The target was a TatD family hydrolase from Enterobacteriaceae, possibly a single domain of it: IFTWLVTTSPKAFQATSHVLKKHNSVLISPGLDPEIVADRFQELEMLLKLIQNVAVVGEVGLDGSKRYSTSYAMQLRVFSEVVRKCHDVGGRVMSIHSRQAVPDVLATLKAFPSHGIPILHWFTGSVTELRDASSQGCWFSIG

The starting design was a nanobody: QVQLQESGGGLVQAGGSLRLSCAASGNIQDFALMGWYRQAPGKEREFVAAIFIFDLTKYADSVKGRFTISRDNAKNTVYLQMNSLKPEDTAVYYCASNTGSYWGQGTQVTVSS

Modelled complex:
């Protein structure tokens, strides 16, 4: 039995890992949450380095809602770099934020087919988007 | 520091089976993504199989349907069940933690015709 603890930024990952480094049953993932990408974009390079040495990545992804629309292009660049890195290192399990962005999430995953195991977290897409994601091999979580 | 020890290799006739074991030490971070690789003489090391969290698996096309990776978390041990072995499967097989670049020393599998 284990607990998967996602984090929103590389700095949060490092702090959380330091506090929990002695826990054998907690699996912690580095991420760069699309909701904070505008504020934390400079941490992308750190995230890419961390991905080399972890089994799980997240929270990452895209948020296409109006609240985050001004950063969407930056979100897409970050997510594409993360998925490409996962592909390049042979695959990772990803916790993926896809709010109002499922088509772009799926297109990005398809572009890098050795990315590993994508899990769409808190999926809120349409029935058609659910079918598309499932047919492409995505897993889903709700929380 | 992760320590990985393979066992279960040997000589087997074509069509036979072997089960490789990999005893791992380390924490959940190092054990969460494990794999098997192999290297035949004069060739580059190649991917065979991986097991991720939730026991999700991926296989090289050349072994799909014949090999099965599995894990016993209580024993910190990863297995590779190899069925319908062919002479082309002859290689040294390595267990690896795909995080942190830790490798075992390898176990020889030789498949005779």
């Amino acid at each position: 039995i284990f607990t998967w603890l996602v984090t929103t930024s590389p700095k949060a990952f490092q702090a959380t890992s330091h506090v929990l480094k002695k826990h054998n049953s907690v699996l912690i993932s580095p991420g760069l949450d699309p909701e904070i990408v505008a504020d934390r974009f400079q941490e992308l390079e750190m995230l890419l380095k961390l991905i080399q040495n972890v089994a799980v990545v997240g929270e990452v992804g895209l948020d296409g809602s109006k609240r985050y629309s001004t950063s969407y292009a930056m979100q897409l660049r970050v997510f594409s770099e993360v998925v490409r890195k996962c592909h390049d290192v042979g695959g990772r399990v990803m916790s993926i934020h896809s709010r109002q962005a499922v088509p772009d999430v799926l297109a990005t995953l398809k572009a890098f087919p050795s990315h590993g195991i994508p899990i769409l977290h808190w999926f809120t897409g349409s029935v058609t988007e659910l079918r598309d994601a499932s047919s492409q091999g995505c897993w889903f979580s709700i929380g | 520091q992760v320590q990985l020890q393979e066992s279960g290799g040997g000589l087997v006739q074509a069509g036979g089976s072997l089960r490789l074991s990999c005893a791992a030490s380390g924490n959940i971070q190092d054990f969460a993504l494990m794999g098997w690789y192999r290297q035949a003489p004069g060739k580059e090391r190649e991917f065979v199989a991986a097991i991720f969290i939730f026991d999700l698996t991926k296989y090289a096309d050349s072994v799909k349907g014949r090999f099965t990776i599995s894990r016993d978390n209580a024993k910190n041990t990863v297995y590779l069940q190899m069925n319908s072995l062919k002479p082309e499967d002859t290689a040294v097989y390595y267990c690896a933690s795909n995080t942190g670049s830790y490798w075992g020393q390898g176990t020889q599998v030789t498949v005779s015709s």

Residues are numbered sequentially along each chain. At the outset, the nanobody's CDR1 and CDR2 loops covered a largely hydrophobic site formed by the target's Phe2, Trp4, Leu27, Ala55, Val56, Val93, Ile117 and Trp139, along with Asn24, Arg92 and Gly116. All structures and outcomes here were computed, and none was measured in the laboratory. Each mutant was built on the working design, the best so far, and compared with it. Changed residues always belong to the nanobody, and the residues they touch to the target.

The first mutant changed leucine 33 to glutamate in CDR1, where the leucine lay against Ala55 and Arg92. Predicted affinity decreased. The glutamate only grazed Gly90, and the nanobody's Ile53 lost Val56. No salt bridge to Arg92 appeared, so a charge probably displaced useful nonpolar contact without compensation.

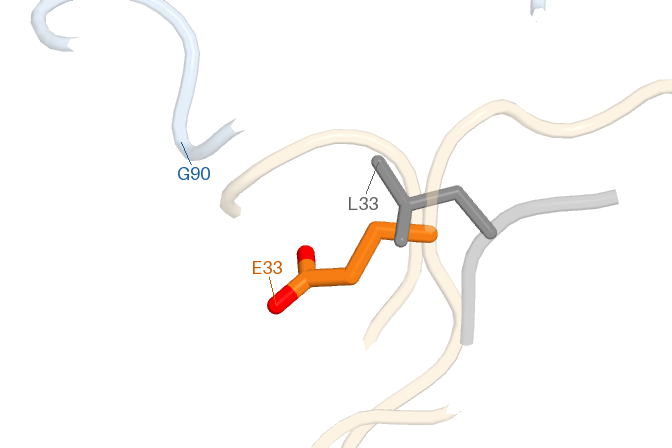
Leucine 33 to glutamate near the target's Gly90, with the old side chain gray, the new one orange and target residues blue. Throughout, dashed lines are the polar contacts of just the one model drawn; only those that persist from model to model count as bonds in the text.

Glutamine 29 to serine altered a CDR1 residue that rested on Leu27. This mutant was predicted to bind more weakly. Serine made no lasting contact, presumably because it was too short to reach.

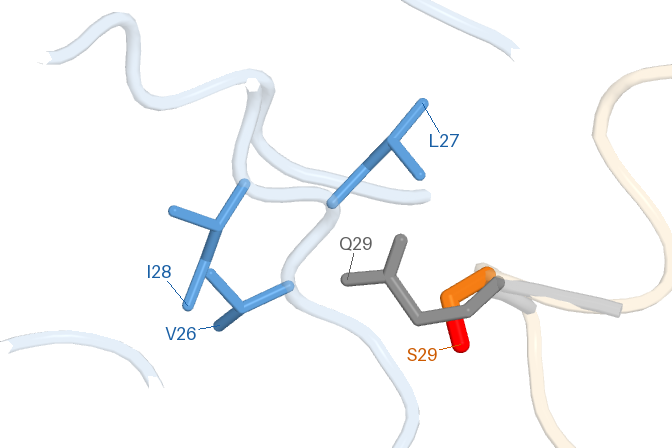
Glutamine 29 to serine, with the target's Val26, Leu27 and Ile28.

The next mutant combined isoleucine 28 to valine, leucine 56 to isoleucine and threonine 99 to tyrosine. Ile28 had touched Phe2 and Asn24, Leu56 had touched Ile117 and Trp139, and Thr99 in CDR3 had no regular partner. The modelled interface deteriorated sharply. Both conservative replacements kept their partners, the tyrosine brushed Val89 and Arg92, and the nanobody's Leu33 lost Arg92. These modest differences did not explain so large a drop.

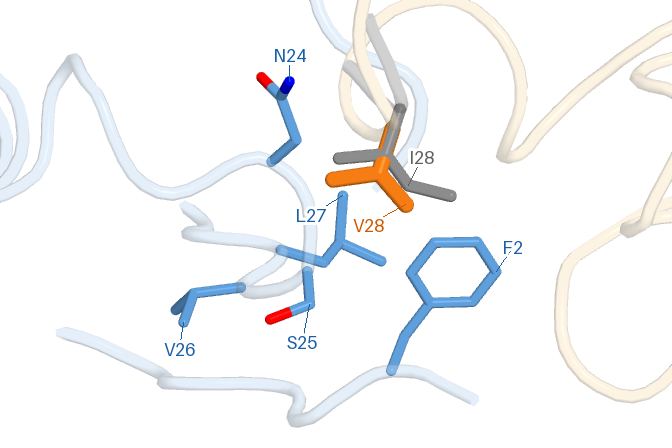
Isoleucine 28 to valine, with the target's Phe2 and Asn24 to Leu27.

Isoleucine 28 to leucine was then tested with phenylalanine 52 to isoleucine and threonine 99 to serine. Besides Ile28 and the unengaged Thr99, this involved a CDR2 ring lying on Arg92, Val93 and Ile117. Predicted affinity fell steeply. No reliable binding arrangement emerged, and no single change could be blamed.

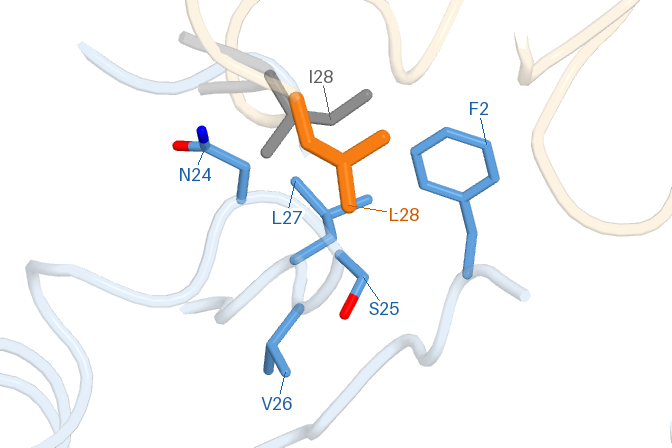
Isoleucine 28 to leucine, with the target's Phe2 and Asn24 to Leu27.

Glutamine 29 to phenylalanine returned to the residue beside Leu27. The change was predicted to destabilize the complex. The ring found no stable partner, and the nanobody shifted, trading several contacts and losing the one between its Ile53 and Trp4. With both a smaller and an aromatic replacement faring worse, glutamine's flexible reach seemed to suit this arrangement.

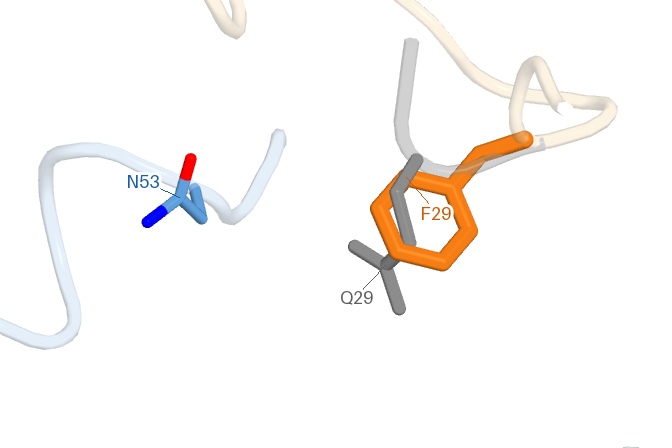
Glutamine 29 to phenylalanine near the target's Asn53, with the old binder laid onto the new pose.

Three CDR2 changes came together: phenylalanine 52 to serine, isoleucine 53 to glutamine and phenylalanine 54 to tyrosine. Between them, the original residues covered Trp4, Val56, Arg92, Val93 and Ile117. The mutant was predicted to bind far more weakly and could not be placed with confidence. Making the whole stretch more polar probably suited this greasy surface poorly.

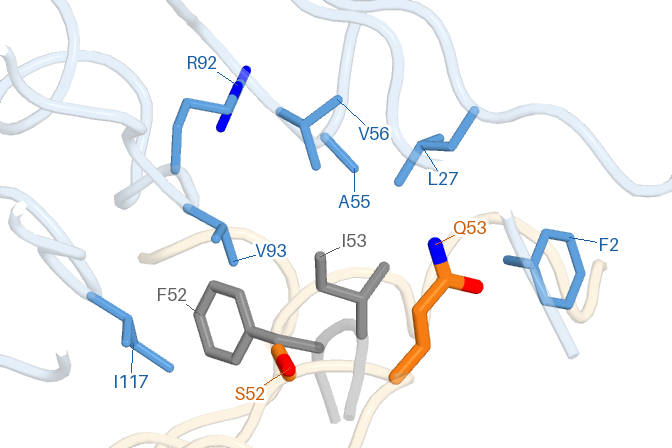
Isoleucine 53 to glutamine and phenylalanine 52 to serine, with target residues including Val56, Arg92, Val93 and Ile117.

Lysine 58 to glycine removed a CDR2 side chain that ran along Gly116 and Ile117. Predicted affinity decreased greatly, and the model no longer settled on a trustworthy pose. A long side chain may have been needed against this target loop, although glycine could also have loosened the nanobody's backbone.

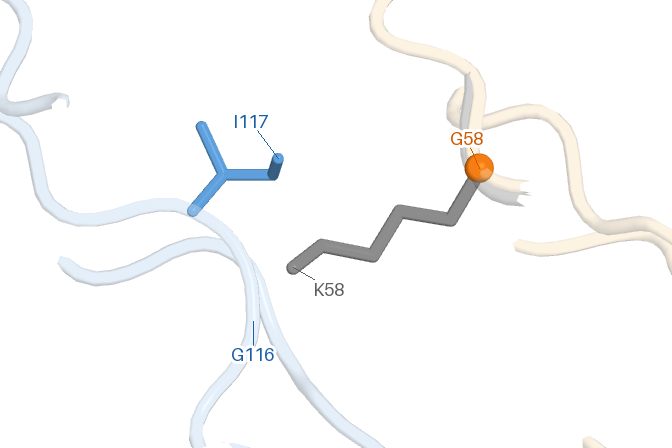
Lysine 58 to glycine, laid onto the earlier pose beside the target's Gly116 and Ile117.

Alanine 32 to leucine enlarged a CDR1 residue in contact with Leu27. The modelled interface deteriorated. Leucine kept Leu27 and reached Phe2, but the nanobody's Gln29 lost Leu27 and its Ile28 lost Asn24. The extra bulk apparently displaced its neighbours.

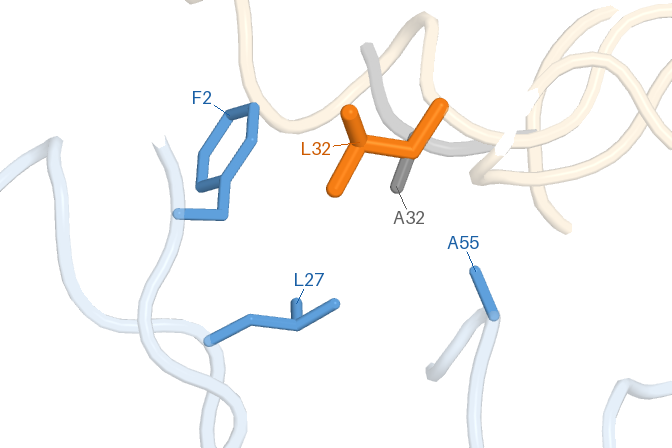
Alanine 32 to leucine, with the target's Phe2, Leu27 and Ala55.

Another mutant joined isoleucine 53 to threonine, phenylalanine 54 to tyrosine and asparagine 98 to aspartate. Ile53 had lain on Trp4, Val56 and Val93, and Phe54 on Trp4, while Asn98 in CDR3 skimmed Gln52 and Arg92. The set was predicted to destabilize the complex severely, leaving no dependable pose. Added polarity over the hydrophobic patch was again a plausible cause, but the aspartate's part could not be separated.

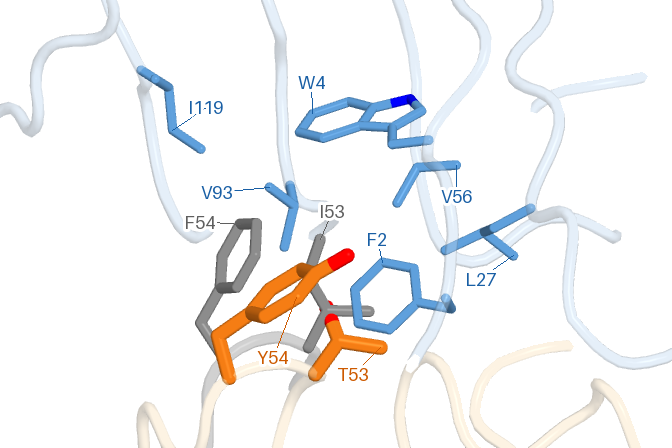
Isoleucine 53 to threonine and phenylalanine 54 to tyrosine, laid onto the earlier pose near the target's Trp4, Val56 and Val93.

Asparagine 98 to threonine, on its own, probed the light contact with Gln52 and Arg92. Weaker binding was predicted. Threonine brushed Val54 and Ala55 instead, and the nanobody's Leu33 lost Arg92, suggesting that the branched side chain disturbed nearby packing.

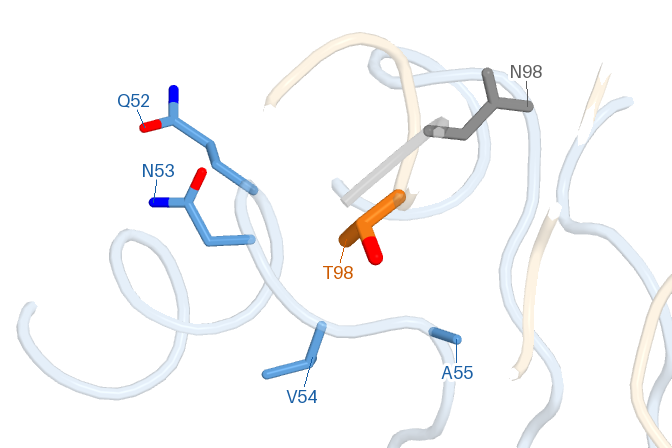
Asparagine 98 to threonine, with the target's Gln52 to Ala55.

Leucine 56 to tyrosine put a ring where the leucine had met Ile117 and Trp139. Predicted affinity dropped markedly. Tyrosine retained only Ile117, and the nanobody's Ile53 came away from Trp4 and Val56. The larger, rigid side chain probably kept CDR2 from seating properly.

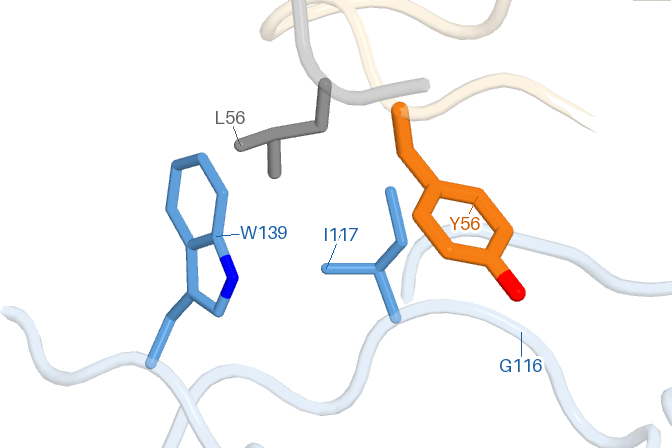
Leucine 56 to tyrosine, with the target's Gly116, Ile117 and Trp139.

Phenylalanine 54 to valine shrank a residue that leaned on Trp4. The modelled interface worsened. Valine merely grazed Phe2, while the nanobody's Phe52 moved from Arg92 and Ile117 to Trp4. A new hydrogen bond from framework Tyr37 to the target's Gly90 backbone apparently did not make up for the rearrangement.

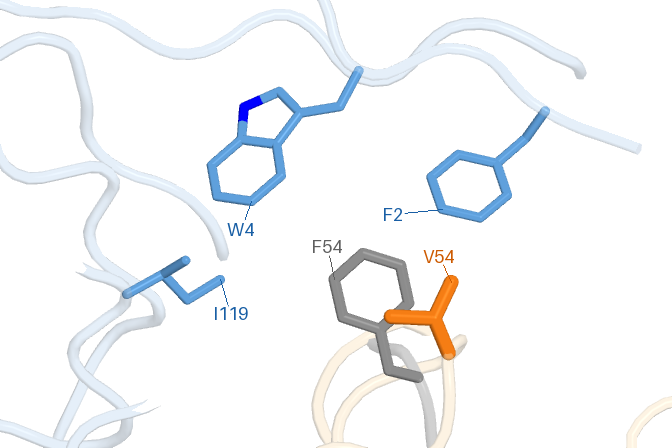
Phenylalanine 54 to valine, with the target's Phe2, Trp4 and Ile119.

Phenylalanine 54 to valine was also combined with isoleucine 28 to tyrosine and threonine 99 to methionine. The old residues had touched Trp4, Phe2 with Asn24, and nothing consistently, respectively. This mutant was predicted to bind less tightly. In a shifted pose, tyrosine kept only Phe2, valine had no partner and methionine skimmed Arg92. The nanobody's Phe52 again left Arg92 and Ile117, as it had with the valine alone.

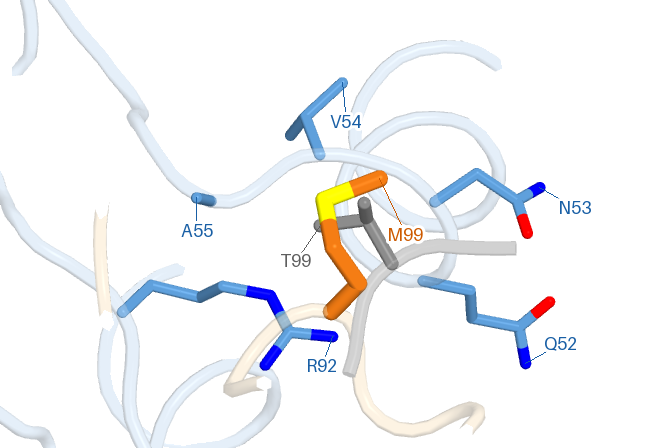
Threonine 99 to methionine, with the target's Gln52 to Ala55 and Arg92.

Phenylalanine 31 to leucine, lysine 58 to arginine and threonine 99 to proline were made together. Of the old residues, only Lys58 had regular partners, Gly116 and Ile117. Predicted affinity increased, and this mutant became the working design. The pose shifted, and arginine lay against His115 and Ile117 while hydrogen bonding to the backbone of Pro113 and Gly116. Proline rested on Gly90 and made a backbone hydrogen bond to Arg92, the nanobody's Tyr37 bonded to the Gly90 backbone, and Leu31 remained unengaged. Arginine's several donors suit exposed loop carbonyls, and proline may have stiffened CDR3, but neither change was tested alone.

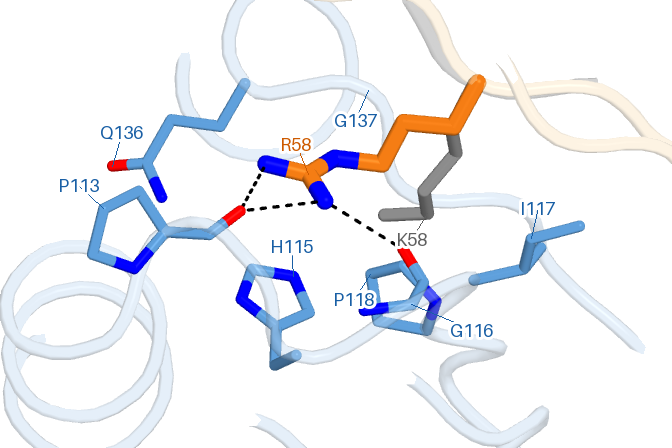
Lysine 58 to arginine, with the old binder laid onto the new pose beside the target's Pro113 and His115 to Pro118.

Isoleucine 53 to leucine altered a residue that, in the new pose, touched Phe2. Predicted affinity was essentially unchanged, so the working design was kept. Leucine held the same contact, and although a few others lapsed nearby, either aliphatic shape seemed acceptable.

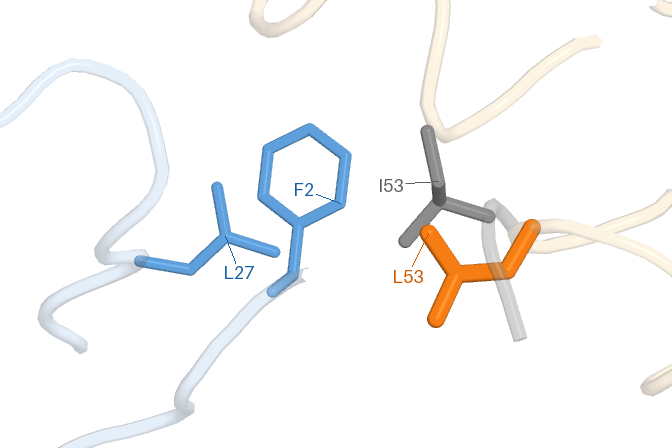
Isoleucine 53 to leucine, with the target's Phe2 and Leu27.

Phenylalanine 54 to leucine replaced a ring that now also lay on Phe2. The modelled interface stayed about as good, and the change was not adopted. Leucine had no persistent partner, suggesting that the ring mattered less here than when it had rested on Trp4.

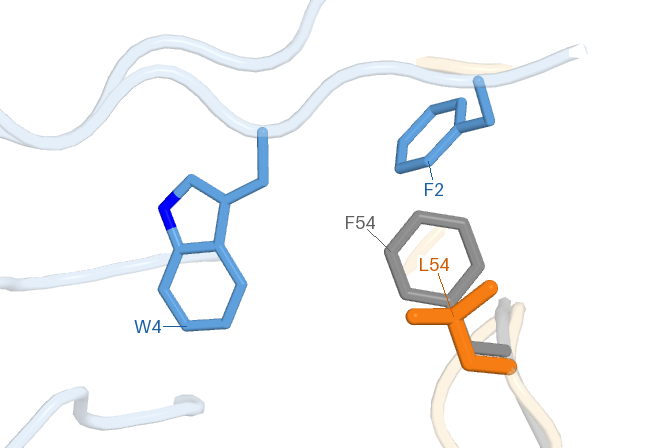
Phenylalanine 54 to leucine, with the target's Phe2 and Trp4.

Alanine 50 to histidine enlarged a CDR2 residue touching Ile117. The change was predicted to stabilize the complex and joined the working design. Histidine lay on Gly116 and Ile117 and hydrogen bonded to the Gly90 backbone, as the nanobody's Asn98 now did too. Glycines leave their backbone accessible, and a polar ring probably suited the gap between these two target loops.

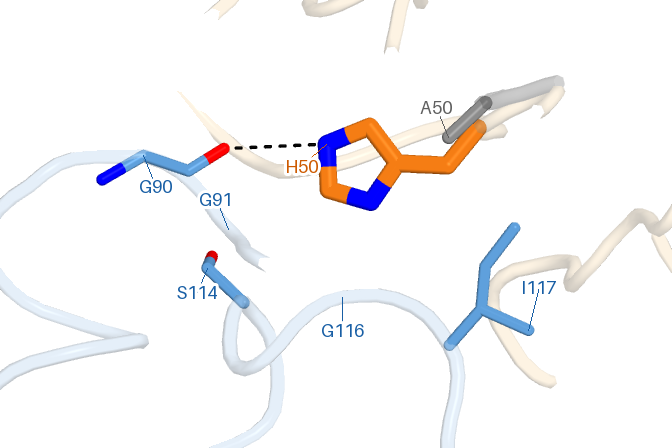
Alanine 50 to histidine, with the target's Gly90, Gly91, Ser114, Gly116 and Ile117.

Phenylalanine 52 to glycine removed a ring that by now sat on Leu27, Val56 and Val93. This mutant was predicted to bind more tightly and became the working design. Glycine only brushed Val93 and Ile117, and CDR3 lost hydrogen bonds to Arg92 and Val89. However, the nanobody's Leu31 reached Leu27, its His50 gained Ser114, and its Ile53 regained Trp4. Removing the ring likely let these neighbours settle closer. Earlier replacements here had come with other changes and in the original pose, so the benefit may have depended on context.

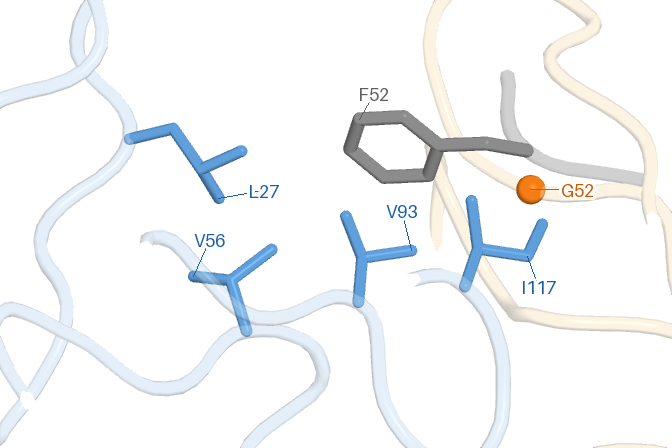
Phenylalanine 52 to glycine, with the target's Leu27, Val56, Val93 and Ile117.

That mutant was the best overall, carrying Leu31, His50, Gly52, Arg58 and Pro99. Its interface was modelled with confidence, and its predicted affinity was far above that of the starting design. Its sequence was: QVQLQESGGGLVQAGGSLRLSCAASGNIQDLALMGWYRQAPGKEREFVAHIGIFDLTRYADSVKGRFTISRDNAKNTVYLQMNSLKPEDTAVYYCASNPGSYWGQGTQVTVSS

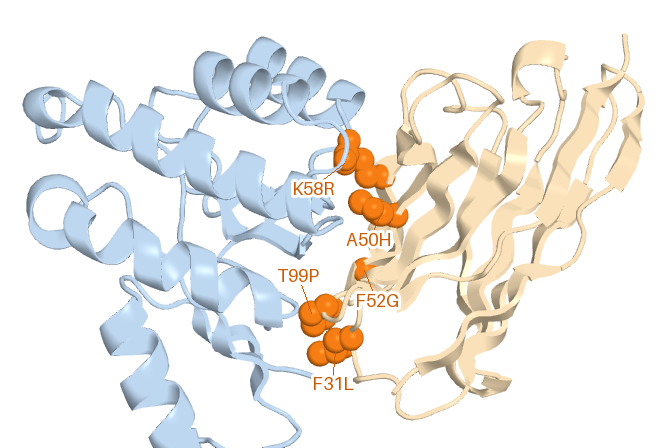
The final complex, with the target pale blue, the nanobody pale orange and the side chains that differ from the start as orange spheres.

The predictions favored aliphatic side chains over the target's hydrophobic surface. The nanobody's Leu31 covered Phe2 and Leu27, its Leu33 met Gly91, Arg92 and Ile117, its Ile53 lay on Trp4, Leu27, Val56 and Val93, and its Leu56 reached Ile117, Ile119 and Trp139. Among these, glycine at 52 appeared to leave useful room.

Along the target's loops, the predictions favored hydrogen bond donors directed at the backbone. The nanobody's Tyr37, His50 and Asn98 converged on Gly90, while its Arg58 bonded to Pro113 and Gly116, and also to His115. Further bonds ran from its Thr57 backbone to Trp139 and from its Lys64 to the Ser135 backbone, and its Pro99 rested on Asn53, Val54 and Ala55.

In the starting pose, the predictions disfavored a negative charge at nanobody position 33, extra bulk at 32 or 56, serine or phenylalanine at 29, valine at 54, threonine at 98, loss of the side chain at 58, and combinations that made 53 and 54 more polar.